Researcher: The target is a putative phage-like protein from Alphaproteobacteria, possibly a single domain of it.

Target sequence: MIDELGLAHARSRIDLAVFNGHLHGYEIKSAADTLGRLPRQLATYMGALQKLTLVVATRHLEAAAAIAPEWCGMTEIVEGPRGGITFTSHRRARVNPGLDPFMLAHLLWHPEAQNLLRARGASNADVNAPRVRLYRVLADEVPVRELAPAIKAAMASRTRWRDHPQPL

Starting minibinder: MDLPALIRTFSGKILLVEIDEPEDGPLEQTLTLKDGAEYRITIEPGKTTITRIKEPTNPNAPDEPAEDNPRVRPLLR

Backbone model:
Amino acid sequence: MIDELGLAHARSRIDLAVFNGHLHGYEIKSAADTLGRLPRQLATYMGALQKLTLVVATRHLEAAAAIAPEWCGMTEIVEGPRGGITFTSHRRARVNPGLDPFMLAHLLWHPEAQNLLRARGASNADVNAPRVRLYRVLADEVPVRELAPAIKAAMASRTRWRDHPQPL
Amino acid sequence: MDLPALIRTFSGKILLVEIDEPEDGPLEQTLTLKDGAEYRITIEPGKTTITRIKEPTNPNAPDEPAEDNPRVRPLLR
Repeated sequence: MIDELGLAHARSRIDLAVFNGHLHGYEIKSAADTLGRLPRQLATYMGALQKLTLVVATRHLEAAAAIAPEWCGMTEIVEGPRGGITFTSHRRARVNPGLDPFMLAHLLWHPEAQNLLRARGASNADVNAPRVRLYRVLADEVPVRELAPAIKAAMASRTRWRDHPQPL
Repeated sequence: MDLPALIRTFSGKILLVEIDEPEDGPLEQTLTLKDGAEYRITIEPGKTTITRIKEPTNPNAPDEPAEDNPRVRPLLR
């Protein structure tokens, strides 16, 4: 059930990430999985994802709902006897109220962050600032509604982003 | 309303798709892959059911969505 690409590259702790208006992560827990790592996985994701949905087997619904924040989506996955699959949304994801724009901005590589600030008319001092200050300026000056699409465009321009886990 | 879904093809590949939720209530459509496989998709508010209805007829063709599948879009990964 789970896409092995995310698991093989360890640095990404989310099973799938999709960017179709929001950066939306999906964490999949099959019936064979345990939920023991879920609280730590969620703590890691909460800074950098605009939305998160847990896709869980039926037996995990109650426990996953107790662990996950209320803004997280909850989708049940059921595999039928002939290989049919049913997805049932029990709770739609909302925009993460704890999104950290500083952590979101770090999804940009350093040159991409510099280019975004430069294109927005930032001073040379800000564009050439030390990395922590650069990303702080970016997070403070660029609204998330503009920052998130810029991150999507940057990721789409990378030559190998589909073949490797993305840093979060 | 858009709902993400996972489809396991007959070759075992996982397709990630986005399905447009209908405004006027339940909808059923067929998703056709380039290899000729077909899936019945039943779309209800908050619920999507995907049933395998036809095996591939051309195993040499990719198990990817055919070009004209209304309400179903590949998700960017």

Modeller: All structures and binding outcomes here are computed predictions, not measurements.

Researcher: Is the P4V+G46M variant a stronger or weaker binder than the starting design?

Modeller: Weaker, as predicted. At the start, binder Pro4, in the first strand, rests against target Tyr26, and the loop residue Gly46 forms a backbone hydrogen bond with target Ser89. The variant has no reliable placement. Losing glycine's flexibility may disturb that bond, but either mutation could be responsible.

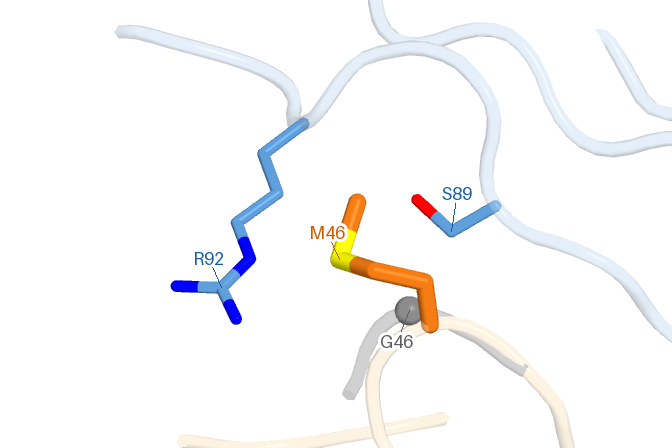
G46M near target Ser89 and Arg92, with the old side chain gray, the new one orange and target residues blue. Throughout, dashed lines are the polar contacts of just the one model drawn; the text follows the consensus of the predictions, so the two can differ.

Researcher: Does T48V+P74A give the target a stronger partner than the starting design?

Modeller: Yes, a stronger one is predicted. Binder position 48, in the fifth strand, keeps its backbone hydrogen bond to target Phe87, and valine suits a strand while being less polar than threonine. In the sixth strand, Pro74 has no steady contact and Ala74 only grazes target Met1. The binder shifts, bringing its Leu6 against target Ile28 and its Thr51 against target Gly84. Neither mutation can be credited alone, and both are carried forward.

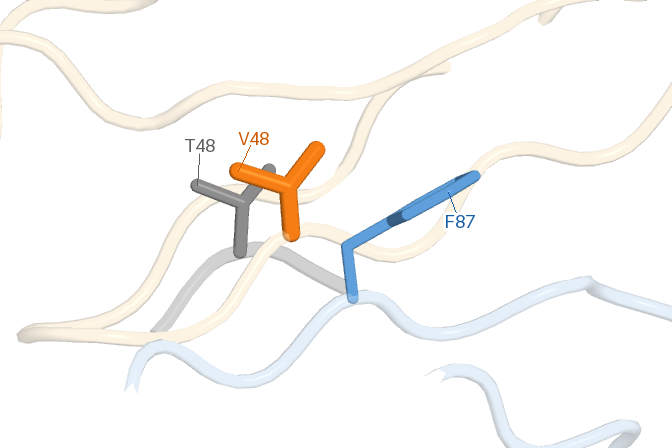
T48V beside target Phe87.

Researcher: What is the binding outcome of P4K+L76R?

Modeller: A large predicted reduction from the best design so far. Binder Pro4 lies against target Tyr26, and Leu76, in the tail, against target Met1. With the mutations, no dependable pose emerges. Both put a positive charge where a nonpolar side chain packs, which plausibly costs the fit.

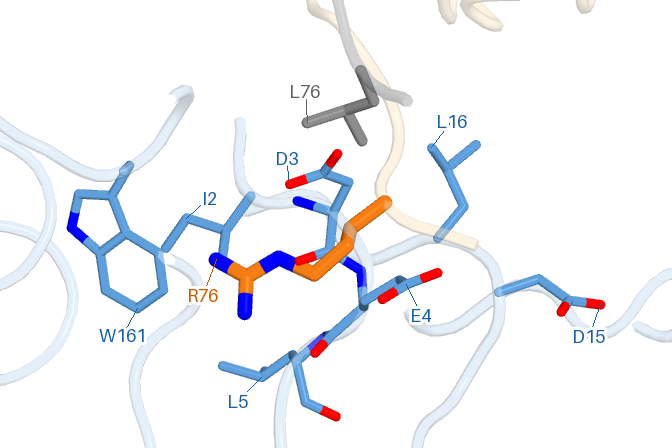
L76R laid onto the earlier design's pose, with target residues including Asp3, Asp15, Leu16 and Trp161.

Researcher: Does L3N bind more strongly or more weakly than the best design so far?

Modeller: More weakly, by prediction. Binder Leu3, in the opening loop, only brushes target Ser89. Asn3 packs against that serine and hydrogen-bonds to the backbone of target Phe87, but the binder shifts and its Leu16 loses contact with the target's Leu16. The new polar bond apparently does not repay the lost hydrophobic packing.

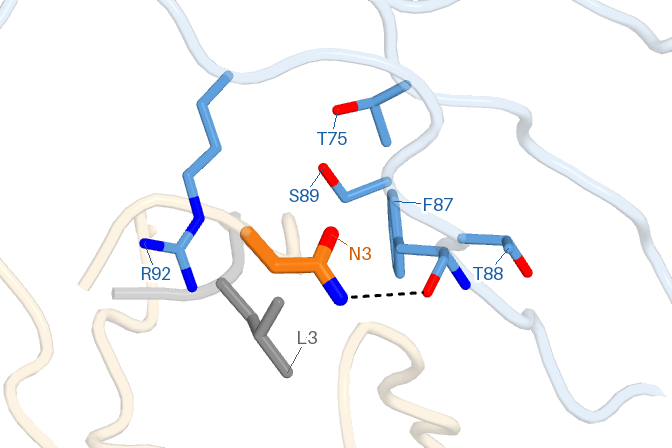
L3N with target Thr75, Phe87, Thr88, Ser89 and Arg92.

Researcher: Would P4F+I41V make a stronger partner for the target?

Modeller: Yes, a far stronger one in the prediction. Where binder Pro4 reaches only target Tyr26, Phe4 spreads across Tyr26, Thr53, Val55 and Thr75. A large nonpolar ring suits this patch of strand side chains. Binder position 41, in the fourth strand, has no steady contact before or after, so Phe4 is the likelier cause, though it is not tested alone.

The pose also shifts. Binder Lys47 gains target Thr88 and binder Leu75 gains target Leu16, while the contact between the two Leu16 residues goes, as does the salt bridge from binder Glu21 to target Arg92. Both mutations are kept.

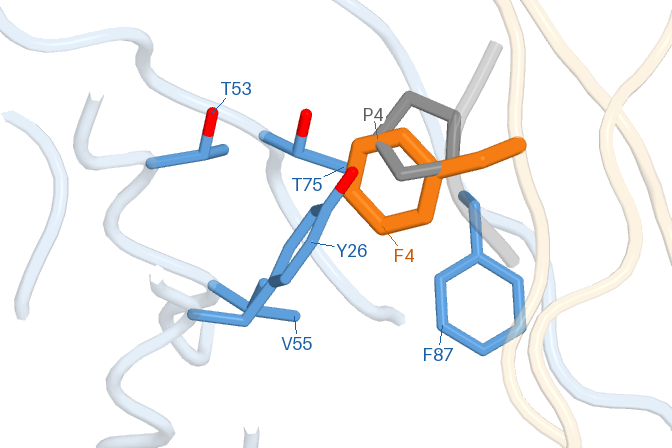
P4F with target Tyr26, Thr53, Val55, Thr75 and Phe87.

Researcher: What does R73K do to binding?

Modeller: It brings a predicted improvement and joins the best design so far. Binder Arg73, in the sixth strand, just skims target Asn20, and Lys73, with the same charge, just skims target Val18 and Lys152. Elsewhere, binder Leu6 gains target Val55, while binder Thr51 leaves target Gly84 and binder Leu75 leaves target Leu16. These contacts do not clearly explain the gain.

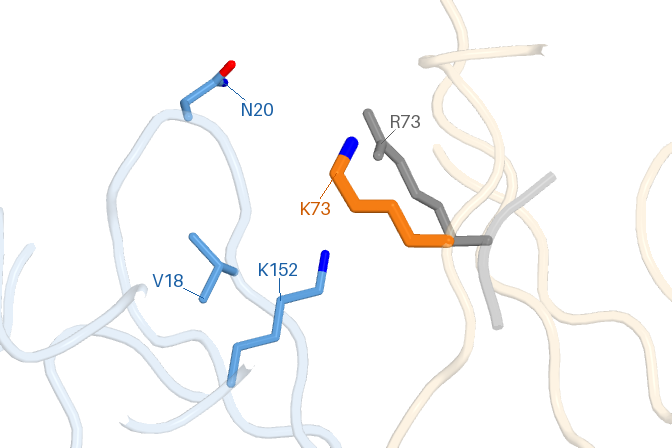
R73K with target Val18, Asn20 and Lys152.

Researcher: Is V48I+L75V stronger or weaker than the best design so far?

Modeller: Predicted to be far weaker, with no trustworthy pose. Binder Val48 bonds to the backbone of target Phe87, and Leu75 in the tail lies on target Asp15, Ala17 and Tyr26. Isoleucine might crowd the paired strands, or the shorter valine might fall short of the tail's patch.

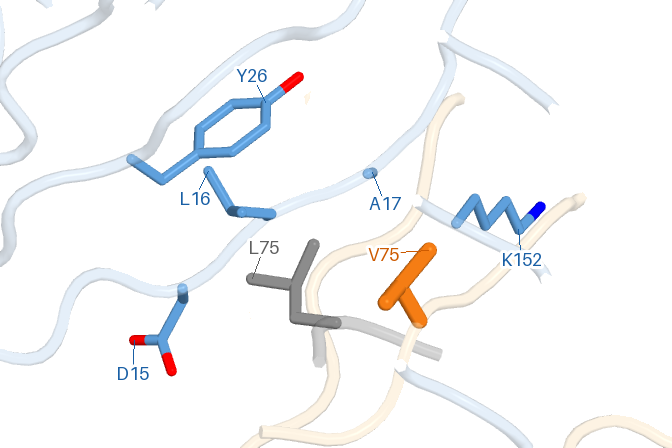
L75V laid onto the earlier design's pose, with target Asp15, Leu16, Ala17, Tyr26 and Lys152.

Researcher: Does the target get a stronger partner from K47W+L76Y?

Modeller: No, a much weaker one is expected. Binder Lys47, in the fifth strand, lies across target Thr86 and Thr88. Binder Leu76 by now has a backbone hydrogen bond to target Leu16 and packs against Met155 and Ala156 of a target helix. The variant finds no convincing placement. A bulky, rigid ring may fit poorly at either site.

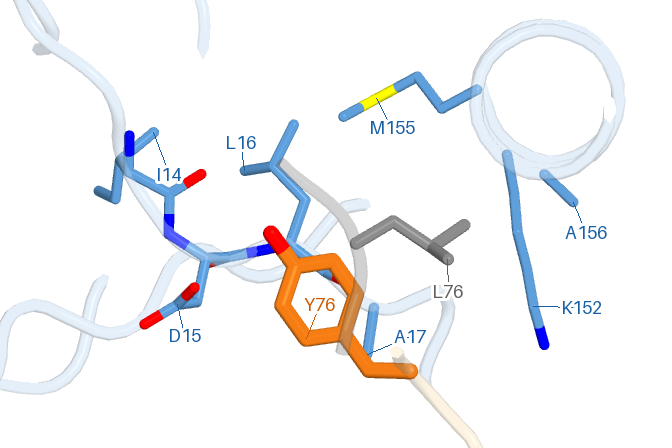
L76Y laid onto the earlier design's pose, with target residues including Leu16, Met155 and Ala156.

Researcher: What is the outcome for D2V+K73I?

Modeller: A large reduction in predicted binding, and the pose becomes uncertain. Binder Asp2, in the opening loop, packs against target Arg92 and hydrogen-bonds to the backbone of Ala93. Valine has no polar side chain to offer there. Binder Lys73 has only glancing contact with target Val18 and Lys152, but the change to isoleucine may also contribute.

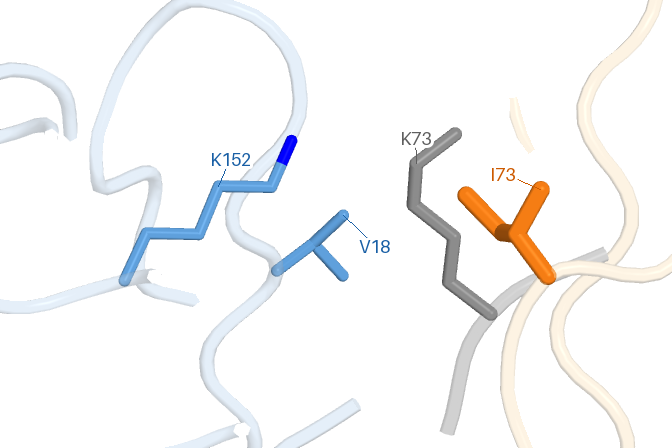
K73I with target Val18 and Lys152.

Researcher: Is L6F the stronger or the weaker binder beside the best design so far?

Modeller: The weaker, as modelled. Binder Leu6, in the first strand, nestles against target Ile28, Val55 and Phe87. Phe6 keeps Ile28 and Phe87, gives up Val55, and reaches target Leu16 and Tyr26.

The binder shifts. Its Leu16, Glu18 and Thr51 gain contacts with target Val18, Asn20 and Gly84, respectively. However, its Asp2 loses the bond to target Ala93, its Glu18 leaves target Phe19, and its Leu75 leaves target Asp15. The ring seems too large to fit without unsettling both ends of the binder.

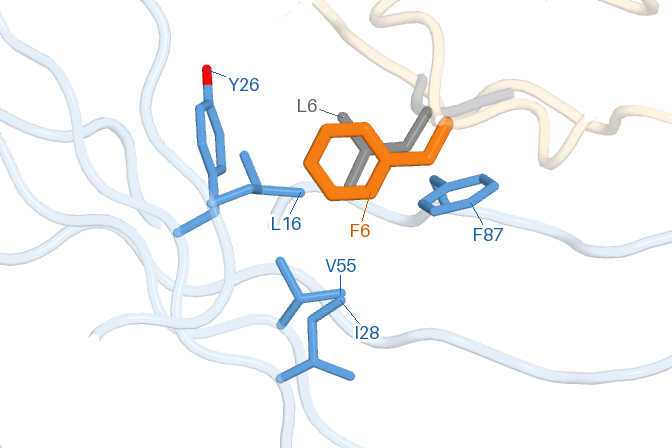
L6F with target Leu16, Tyr26, Ile28, Val55 and Phe87.

Researcher: Does A5S+L76F offer the target a stronger partner?

Modeller: No, the prediction is a far weaker one, in a different pose. Binder Ala5, in the first strand, packs against target Phe87, whereas the more polar Ser5 holds no steady contact. Binder Phe76 loses leucine's hold on target Leu16, Met155 and Ala156, and only grazes Met1. This again suggests that a ring suits position 76 poorly, though the serine may share the blame.

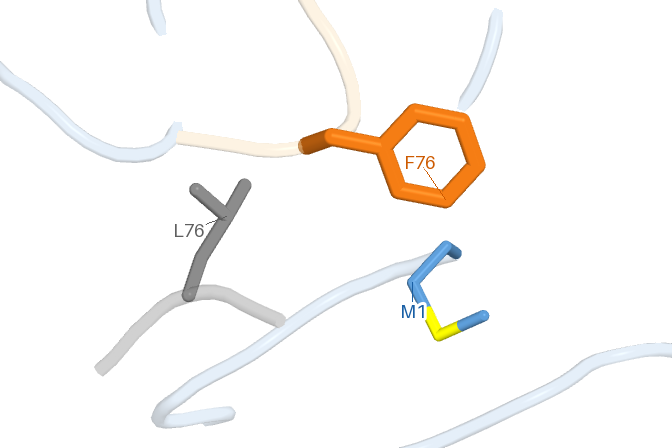
L76F with target Met1, the old binder laid onto the new pose.

Researcher: How does binding change with K47P?

Modeller: It is predicted to fall sharply, leaving no reliable pose. Binder Lys47 covers target Thr86 and Thr88, and sits between Gly46 and Val48, which both bond to the target's backbone. Proline lacks an amide hydrogen and restricts the backbone, so it probably distorts this strand pairing as well as removing lysine's reach.

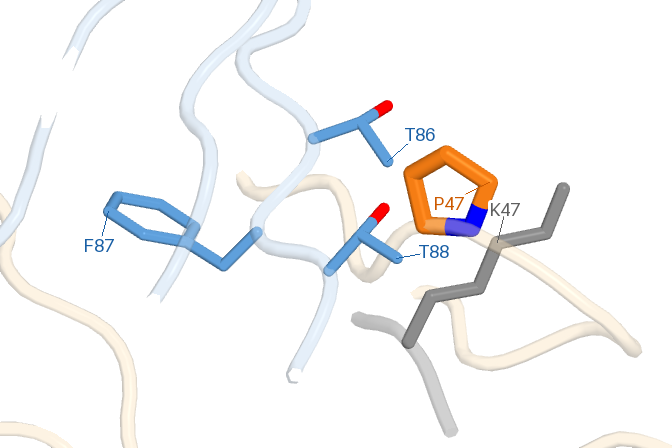
K47P laid onto the earlier design's pose, with target Thr86, Phe87 and Thr88.

Researcher: Is F4Y+I50L stronger or weaker than the best design so far?

Modeller: Far weaker, by prediction. Binder Tyr4 keeps phenylalanine's packing and adds a hydrogen bond to target Thr75. In the fifth strand, Leu50 keeps isoleucine's backbone bond to target Ile85 but no longer packs on Phe87.

As the pose shifts, binder Leu16 gains target Leu16 and Val18, and binder Glu18 bonds to target Asn20. The same contacts are lost as with L6F, to target Ala93, Phe19 and Asp15. Either the added hydroxyl or leucine's different branching could be displacing the binder.

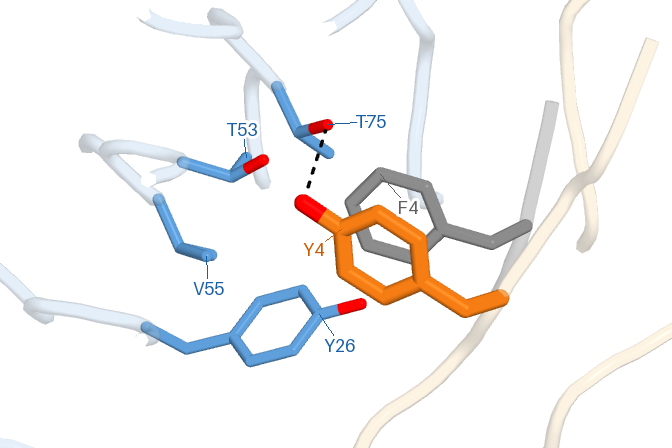
F4Y with target Tyr26, Thr53, Val55 and Thr75.

Researcher: Would D2Y+F4H give the target a stronger partner?

Modeller: No, a weaker one is predicted. Binder Tyr2 only brushes target Arg92 and lacks aspartate's bond to Ala93. Binder His4 touches target Phe19 and hydrogen-bonds to Tyr26, but abandons Thr53, Val55 and Thr75, so this smaller, polar ring seems a poor substitute. In the tail, binder Leu76 loses target Ala156, and binder Arg77 nears the like charge of target Arg13. Any of these changes could contribute.

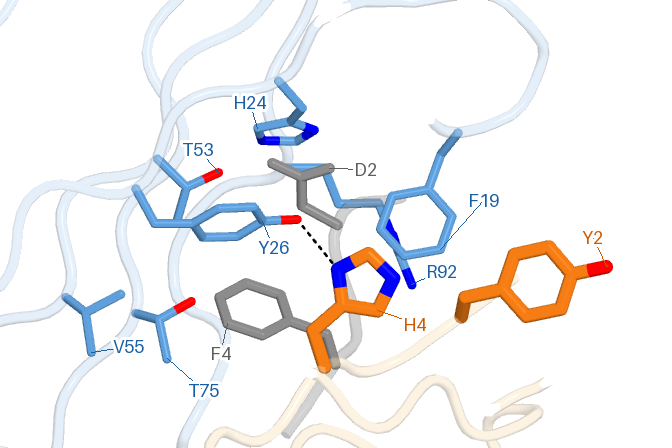
D2Y+F4H with target residues including Phe19, Tyr26, Val55 and Arg92.

Researcher: What is the binding outcome of E18F+V48M?

Modeller: A large predicted reduction, with no credible placement. Binder Glu18, in the second strand, packs on target Phe19, and binder Val48 pairs with the backbone of target Phe87. Methionine favors strands less than valine does and might loosen that pairing, but the new ring at position 18 could equally be the cause.

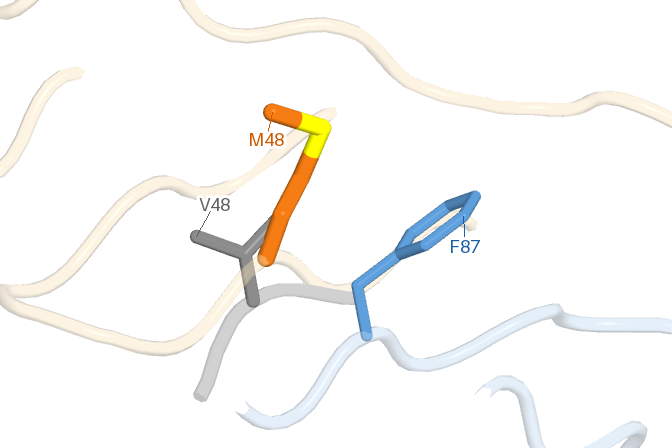
V48M beside target Phe87.

Researcher: Which design is best overall?

Modeller: The one carrying P4F+I41V+T48V+R73K+P74A. It is predicted to bind far better than the start, with a confidently modelled interface.

Final sequence: MDLFALIRTFSGKILLVEIDEPEDGPLEQTLTLKDGAEYRVTIEPGKVTITRIKEPTNPNAPDEPAEDNPRVKALLR

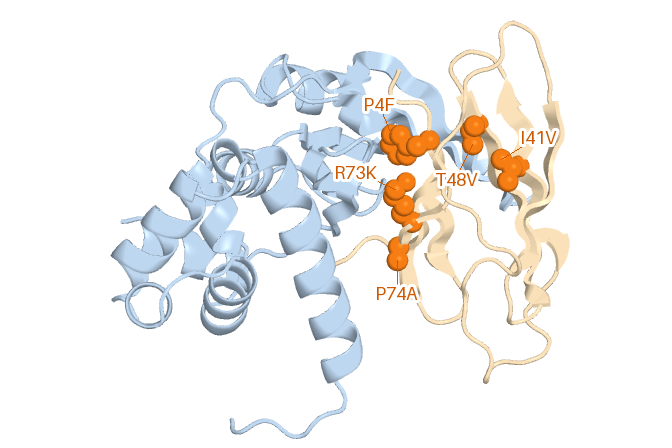
The whole final complex, with the target pale blue, the binder pale orange and side chains that differ from the start as orange spheres.

Researcher: What does this target want from a binder?

Modeller: The predictions favor a strand that pairs with the target's backbone, with binder Gly46, Val48 and Ile50 bonding to target Ser89, Phe87 and Ile85. Along it, binder Lys47 and Thr49 both lie against target Thr86.

Beside that, they favor closely fitted nonpolar side chains: phenylalanine at binder position 4 over target Tyr26, Thr53, Val55 and Thr75, alanine at 5 against Phe87, and leucine at 6 against Ile28, Val55 and Phe87.

At the binder's ends, they favor Asp2 by target Arg92 and Ala93, Leu75 on target Ala17 and Tyr26, Leu76 against the target helix, and Arg77 in a salt bridge with target Asp15. Lysine is preferred to arginine at binder position 73, for unclear reasons.

They disfavor proline at binder position 47, phenylalanine at 6 and asparagine at 3. Less certainly, since these come only in paired mutations, they disfavor polar or charged side chains at 4, longer ones at 48 and rings at 76. An added hydrogen bond does not appear to make up for lost packing.